Side-chain replacements in a minibinder against trafficking protein particle complex subunit 2-like protein

The target was the metazoan trafficking protein particle complex subunit 2-like protein, a component of the TRAPP membrane-trafficking machinery. The site combined one face of a helix with neighbouring strand and loop residues and the edge of another helix.

Target sequence: MAVCIAVIAKENYPLYIRCSANVEDELKFHFTVHTSLDVVEEKISSTGKTSTARAPDMREFYLGQLYPSEDYRIYGYVTNTKVKFVMVVEASNTQIRDNDVRSMFRRLHNAYTSVVCNPFYILGSNISSKAFEKVVAGMIVDEQKKELFT

Starting binder, 75 residues: NMLRRLYDFLRFLLYSMPNRRNREIDEAAAAAVDAGLDPDAVAASAEGRRRIVNQGHERGLERLDRLYRRLAAAQ

Here is the predicted structure of the unmutated complex.
Amino acid sequence: MAVCIAVIAKENYPLYIRCSANVEDELKFHFTVHTSLDVVEEKISSTGKTSTARAPDMREFYLGQLYPSEDYRIYGYVTNTKVKFVMVVEASNTQIRDNDVRSMFRRLHNAYTSVVCNPFYILGSNISSKAFEKVVAGMIVDEQKKELFT
Amino acid sequence: NMLRRLYDFLRFLLYSMPNRRNREIDEAAAAAVDAGLDPDAVAASAEGRRRIVNQGHERGLERLDRLYRRLAAAQ
């Protein structure tokens, strides 16, 4: 499960961001997501150096882990429309592996696609879909389950 | 430029804040409908509350942009 999930517009502003319910960490995760966008842009640029000529861009959407962090692993993903997804996982979480993050991004991408296929959704606006929220909630760590008793 | 980096982060934060407030409004509306309140009246109230949140966000962005321009001109 991720501790933070973000959907970022091509123009690098957040369309959606949700963190686990730990208020002390929320600003830290917003900062972490914001700073990760520099790395996302760098990875997009270096991948683009090998594309364009005659072949379509075959770039994989999944960017992998963006940069090392002491307490967290930060993963990136970019759609063909240049919308960016960022997921933050606790470094100590050994249950989440690279393939699990890939699967989480694919689920997020499918949910995002459903949002943008709604003809009433204005592209580039904030995401306020209940179905999208439910998909994200299923991937976010529920921190309240254990802290009441420990 | 440190001023620009601070401005970019604060702008990012202002864009991210309405999502949480609007989520809380939607959750309260759902709870009110489950409690038996009129769904149409609940939906109208929730829409009004979201409009207020979004207007406050827009004013905050305008104030931040003006502050940044003033500080950048003083450098």

All structures and effects on binding came from prediction, so they are best read as plausible estimates, with no measurement behind them.

The binder lay against the site through its first helix. Its F9, F12 and L13 covered the target helix from L27 to H34, its Y15, S16 and N19 followed the target's Y13 to Y16 stretch, and its R20 and R23 paired with target E26 and E133. Every replacement fell in this binder helix, and each was made in the current lead and compared with it.

The first step was A30->D, at an alanine with no stable contact to the target. The replacement was predicted to boost binding and was kept. The aspartate formed a salt bridge with target K130, and binder S16 also came to rest against target I17. The added charge pair probably extended the interface at its edge.

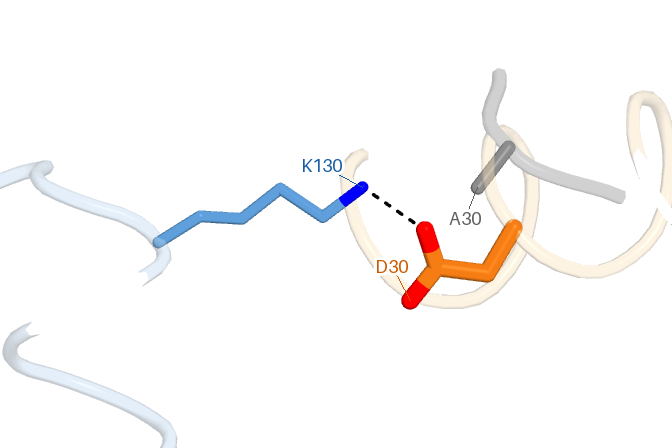
A30->D beside target K130, with the old side chain in gray, the new one in orange and the target in blue. Each close-up shows one of several predicted models, with close polar atoms joined by dashes; the description keeps to bonds found in a majority of the models.

Next came N19->T. The asparagine lay against target Y16 and, in the current lead, hydrogen-bonded to the backbone of target I17. The modelled interface deteriorated sharply, leaving no reliable placement of the binder. Threonine may have been too short either to reach that backbone or to compensate through packing.

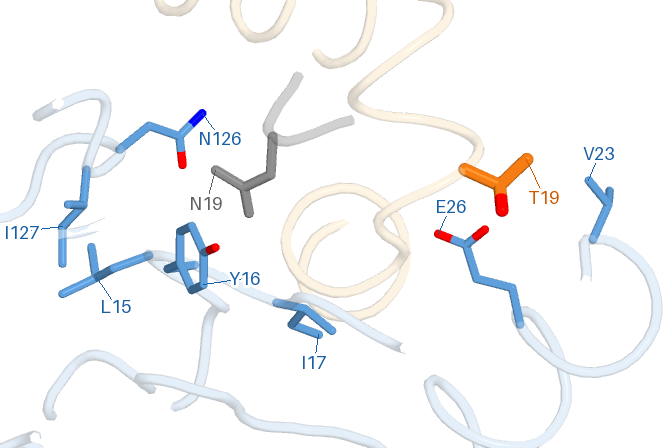
N19->T laid onto the earlier pose, near target L15, Y16, I17 and N126.

R11->K exchanged one positive residue for another where the arginine had no persistent target partner. Predicted binding diminished greatly, and the binder could not be positioned with confidence. The contacts did not explain this result.

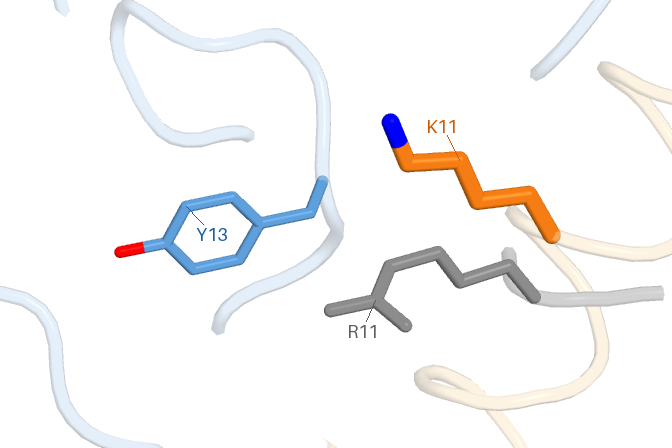
R11->K shown with target Y13.

R23->P replaced an arginine that formed a salt bridge with target E133, hydrogen-bonded to the target's I17 backbone and lay against target R18 despite their like charges. The modelled interface deteriorated severely, with no dependable bound arrangement. Proline could supply neither polar interaction and may also have distorted the helix.

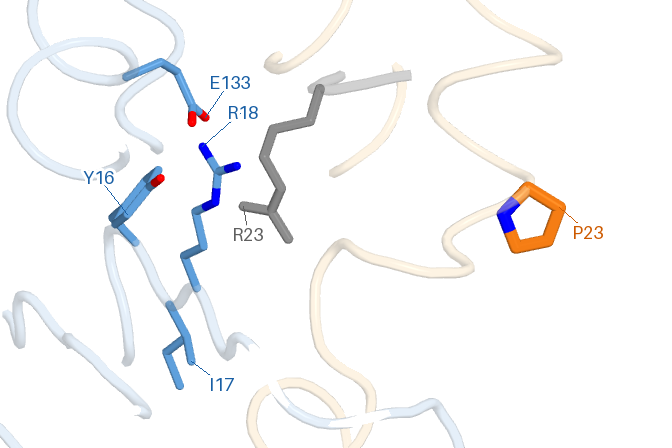
R23->P laid onto the earlier pose, with target Y16, I17, R18 and E133.

With D30 still the only change carried, N19->I again replaced the asparagine that touched target Y16 and the I17 backbone. The modelled interface improved, and this variant became the current lead. Isoleucine nestled against target P14, L15, Y16 and N126, although binder F12 and S16 lost contact with target I17. Broader nonpolar packing apparently outweighed the missing hydrogen bond. Since isoleucine and threonine both branch at the beta carbon, size and hydrophobicity more likely separated them.

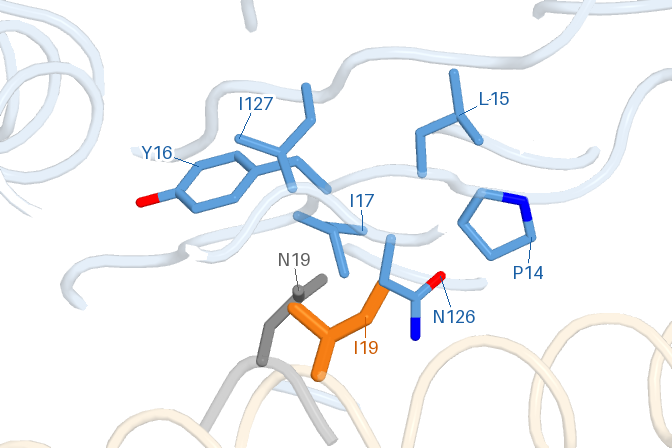
N19->I among target P14, L15, Y16, I17 and N126.

R23->E reversed the charge of the binder residue that reached target I17, R18 and E133. This was predicted to diminish binding greatly, and no trustworthy pose emerged. Although target R18 might have welcomed a glutamate, repulsion from E133 and loss of the backbone hydrogen bond probably counted for more.

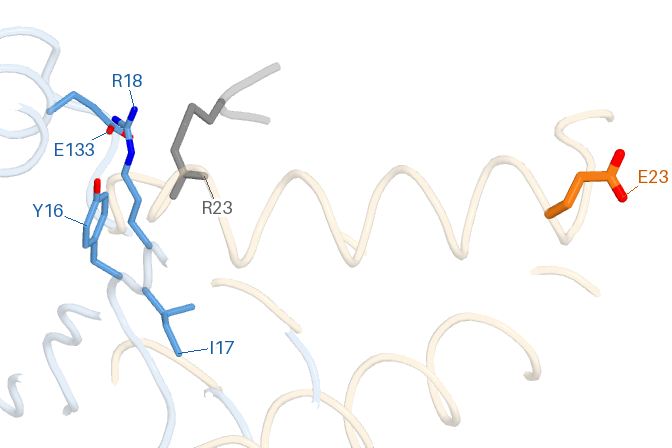
R23->E superimposed on the earlier pose, near target I17, R18 and E133.

A helical turn away, R20->E altered the arginine that rested on target E26 and formed a salt bridge with it. The modelled interface deteriorated badly, and the binder's position became uncertain. The likely cause was that an attractive pair had become two facing negative charges.

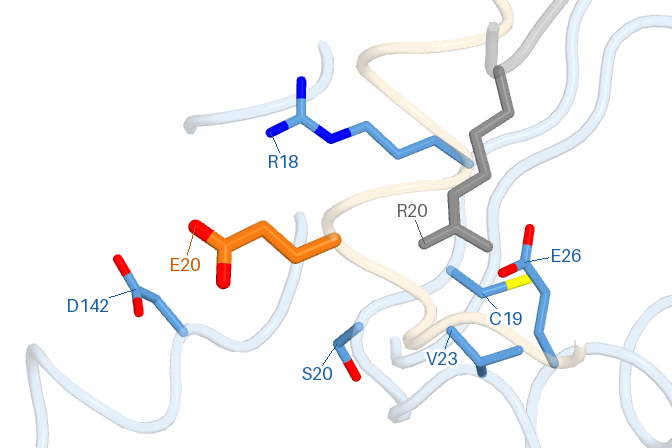
R20->E laid onto the earlier pose, with target R18, V23 and E26.

S16->A removed the hydroxyl from a serine that sat against target P14 and hydrogen-bonded to target H30. Predicted binding received a boost, and A16 joined D30 and I19 in the current lead. The alanine only grazed target P14, I17 and H30, so new contacts hardly explained the gain. Its stronger helix preference, or the lower cost of burying a methyl group, may have been responsible.

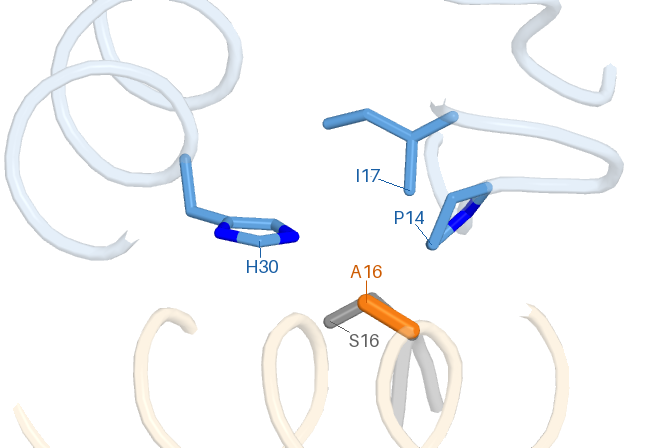
S16->A beside target P14, I17 and H30.

F12->G took away a ring that lay among target I8, P14, H30, V33 and H34. A large deterioration of the modelled interface followed, with no credible docking. The phenylalanine had bridged the target's helix and the adjacent strand and loop, and glycine presumably left that space empty while loosening the binder helix.

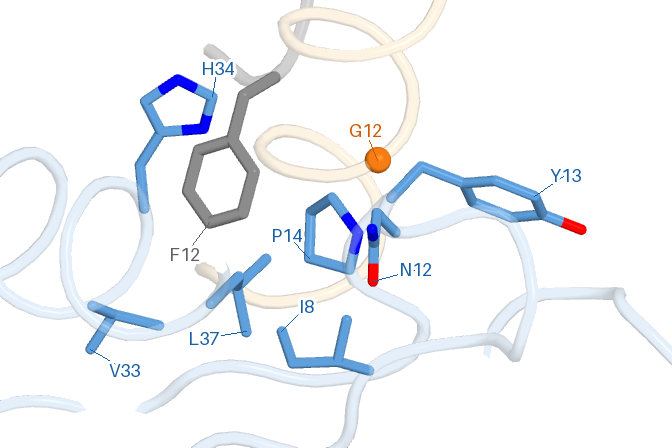
F12->G laid onto the earlier pose, among target I8, P14, V33 and H34.

In the next step, Y15->E, the outgoing tyrosine leaned on target Y13 and P14. The replacement was predicted to diminish binding steeply, and the complex had no well-defined arrangement. Aromatic rings pack well against proline and against each other, and a charged glutamate was probably a poor match for this loop.

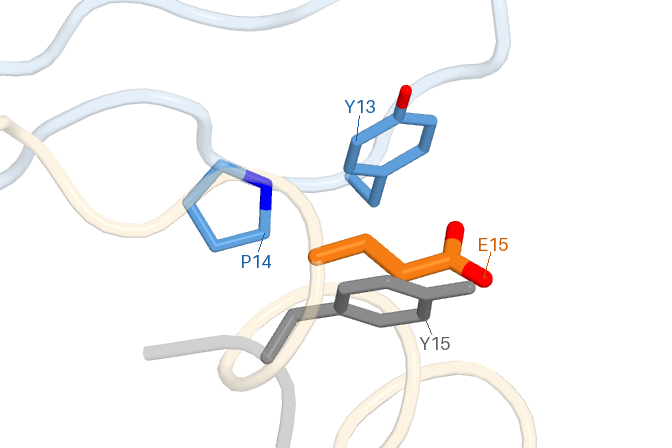
Y15->E superimposed on the earlier pose, beside target Y13 and P14.

R23->M put a long, neutral chain in place of the arginine that engaged target R18, E133 and the I17 backbone. The modelled interface deteriorated markedly, and no reliable pose remained. Methionine suits a helix and avoids charge repulsion, so the loss suggested that arginine's polar tip mattered in itself.

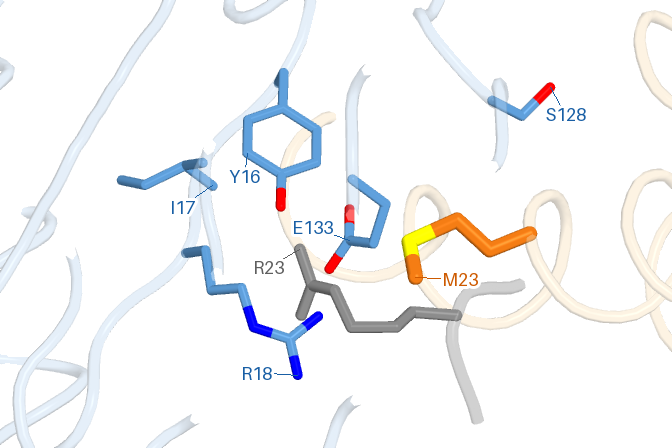
R23->M with target I17, R18, S128 and E133.

I19->M exchanged the isoleucine lying against target P14, L15, Y16 and N126 for a more flexible hydrophobic residue. Predicted binding was essentially unchanged, and the current lead kept isoleucine. Methionine held on to target P14, L15 and Y16 and traded N126 for I17, suggesting that this patch accepted sizeable nonpolar chains of differing shape.

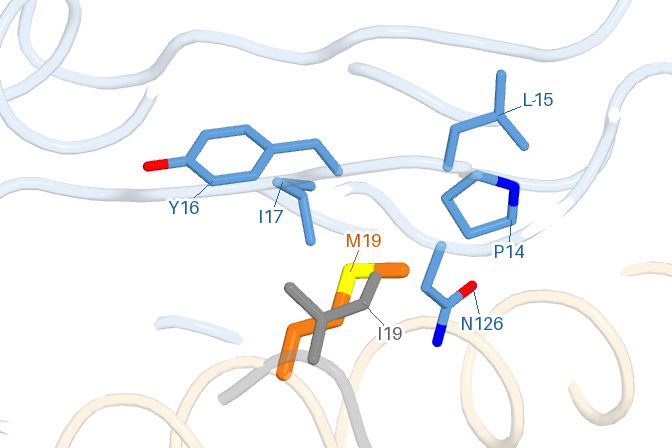
I19->M among target P14, L15, Y16, I17 and N126.

F9->A shortened the side chain that covered target L27, F31 and H34. This was predicted to diminish binding substantially. Alanine merely brushed H34, and binder L13 lost target L27, although binder F12 picked up target L37. The ring had probably both buried this face of the target helix and kept its neighbour seated.

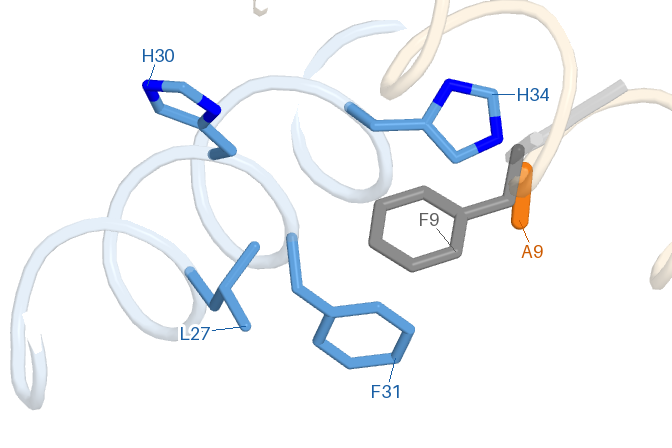
F9->A facing target L27, H30, F31 and H34.

R23->Y placed an aromatic residue where arginine met target I17, R18 and E133. The modelled interface deteriorated heavily, leaving the binding mode unresolved. Tyrosine can stack on an arginine and donate a hydrogen bond, but like proline, glutamate and methionine it lacked the positive charge that apparently mattered opposite E133.

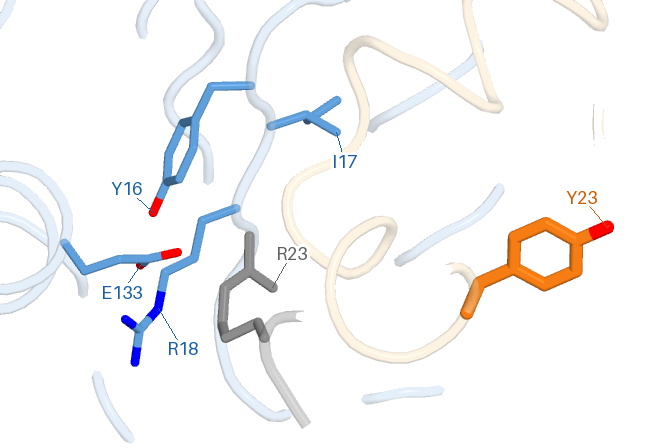
R23->Y laid onto the earlier pose, with target Y16, I17, R18 and E133.

F12->M substituted a flexible nonpolar chain for the ring contacting target I8, P14, H30, V33 and H34. Binding was predicted to diminish drastically, and the binder found no convincing placement. Hydrophobicity alone seemed insufficient in a space that suited a broad, rigid ring.

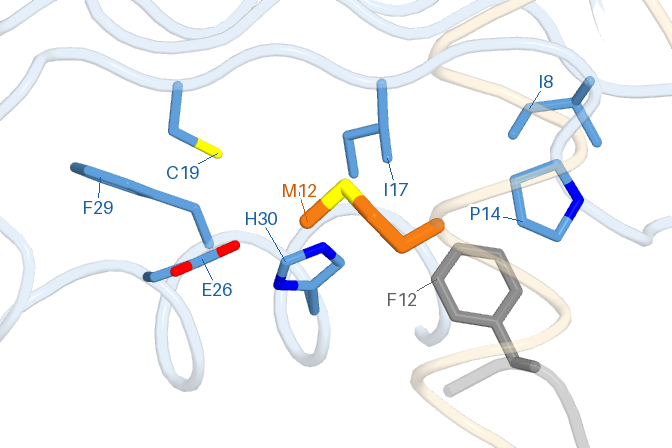
F12->M superimposed on the earlier pose, near target I8, P14, I17 and H30.

P18->Q changed a proline within the binder helix that made only glancing contact with target N126. The modelled interface improved, and Q18 was carried forward with A16, I19 and D30. Glutamine hydrogen-bonded to N126, and binder F12 regained target I17. Both the new bond and a more regular helix may have helped, and this step could not separate the two.

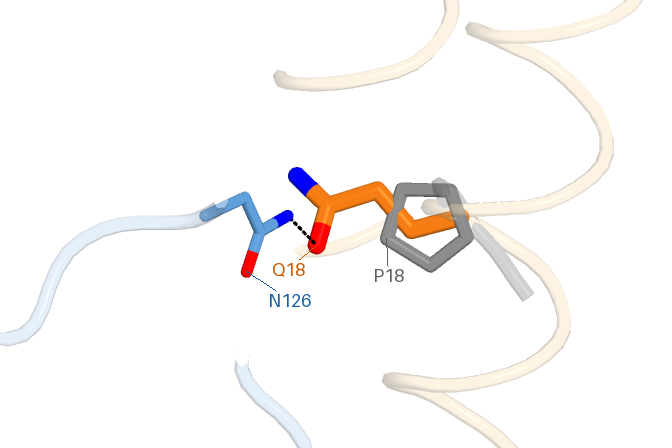
P18->Q beside target N126.

F12->M was then repeated in the new current lead, where the ring touched target I17 as well as I8, P14, H30, V33 and H34. Once more the modelled interface deteriorated greatly. This time the binder could be placed, and methionine retained P14, H30, V33 and H34 but missed I8 and I17. Reaching those target strand residues was plausibly part of the ring's value.

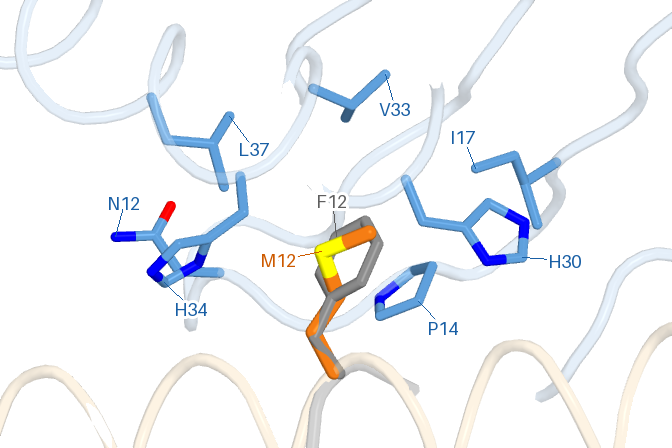
F12->M among target P14, I17, H30, V33 and H34.

D8->Y replaced an aspartate that only skimmed target H34. Predicted binding stayed about level, so aspartate was retained. Tyrosine made similarly faint contact with H34, which suggested that the position lay too far toward the rim for extra bulk to matter.

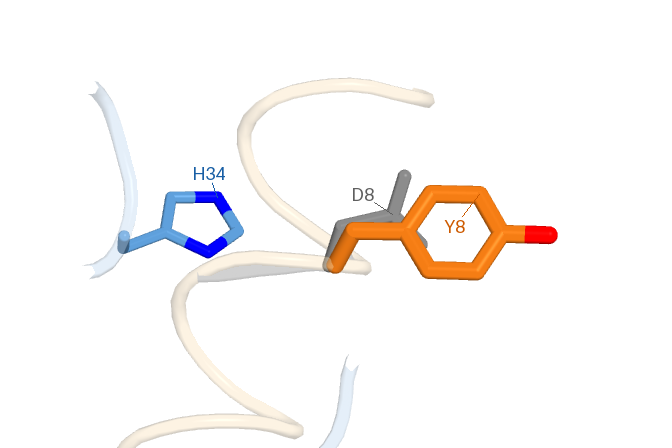
D8->Y beside target H34.

F9->S introduced a small polar residue where the ring now rested on target F31 and H34. The replacement was predicted to diminish binding strongly. Serine scarcely reached H34, and binder L13 lost target L27 and H30. Target I17 gained contact with binder I19 but lost binder F12. As with alanine, removing the ring appeared to unsettle packing farther along the helix.

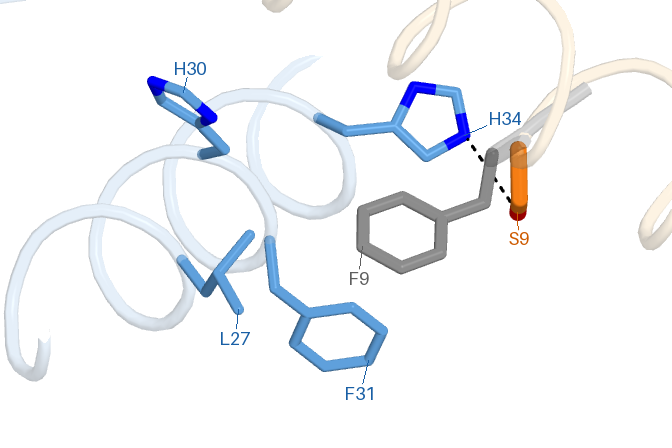
F9->S facing target L27, H30, F31 and H34.

The best design overall carried S16->A, P18->Q, N19->I and A30->D. Its interface was modelled with confidence, and its predicted binding was far better than that of the start.

Final sequence: NMLRRLYDFLRFLLYAMQIRRNREIDEAADAAVDAGLDPDAVAASAEGRRRIVNQGHERGLERLDRLYRRLAAAQ

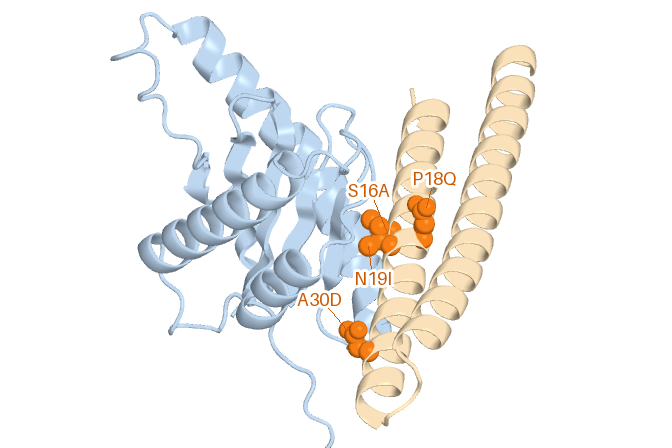
The whole final complex, with the target in pale blue, the binder in pale orange and the side chains that differ from the start as orange spheres.

For this target, the predictions favored a binder helix with an aromatic stretch followed by matched charges. Binder F9 covered target F31 and H34, F12 spanned the target's helix and strands, and Y15 lay on target Y13 and P14. Nearby on the binder, they preferred alanine over serine at 16, glutamine over proline at 18, and a sizeable hydrophobic residue, isoleucine or methionine, at 19. The favored charges were binder R20 opposite target E26, R23 opposite target E133 and the I17 backbone, and D30 opposite target K130. Binder L13 also packed against the target helix, and binder R5 paired with target D38, though neither was varied.

The predictions argued against shrinking the aromatic residues or exchanging them for flexible chains, against threonine at 19 or a negative charge at 20, and against every substitute tried for R23. They also favored keeping binder R11, even though it had no steady partner on the target.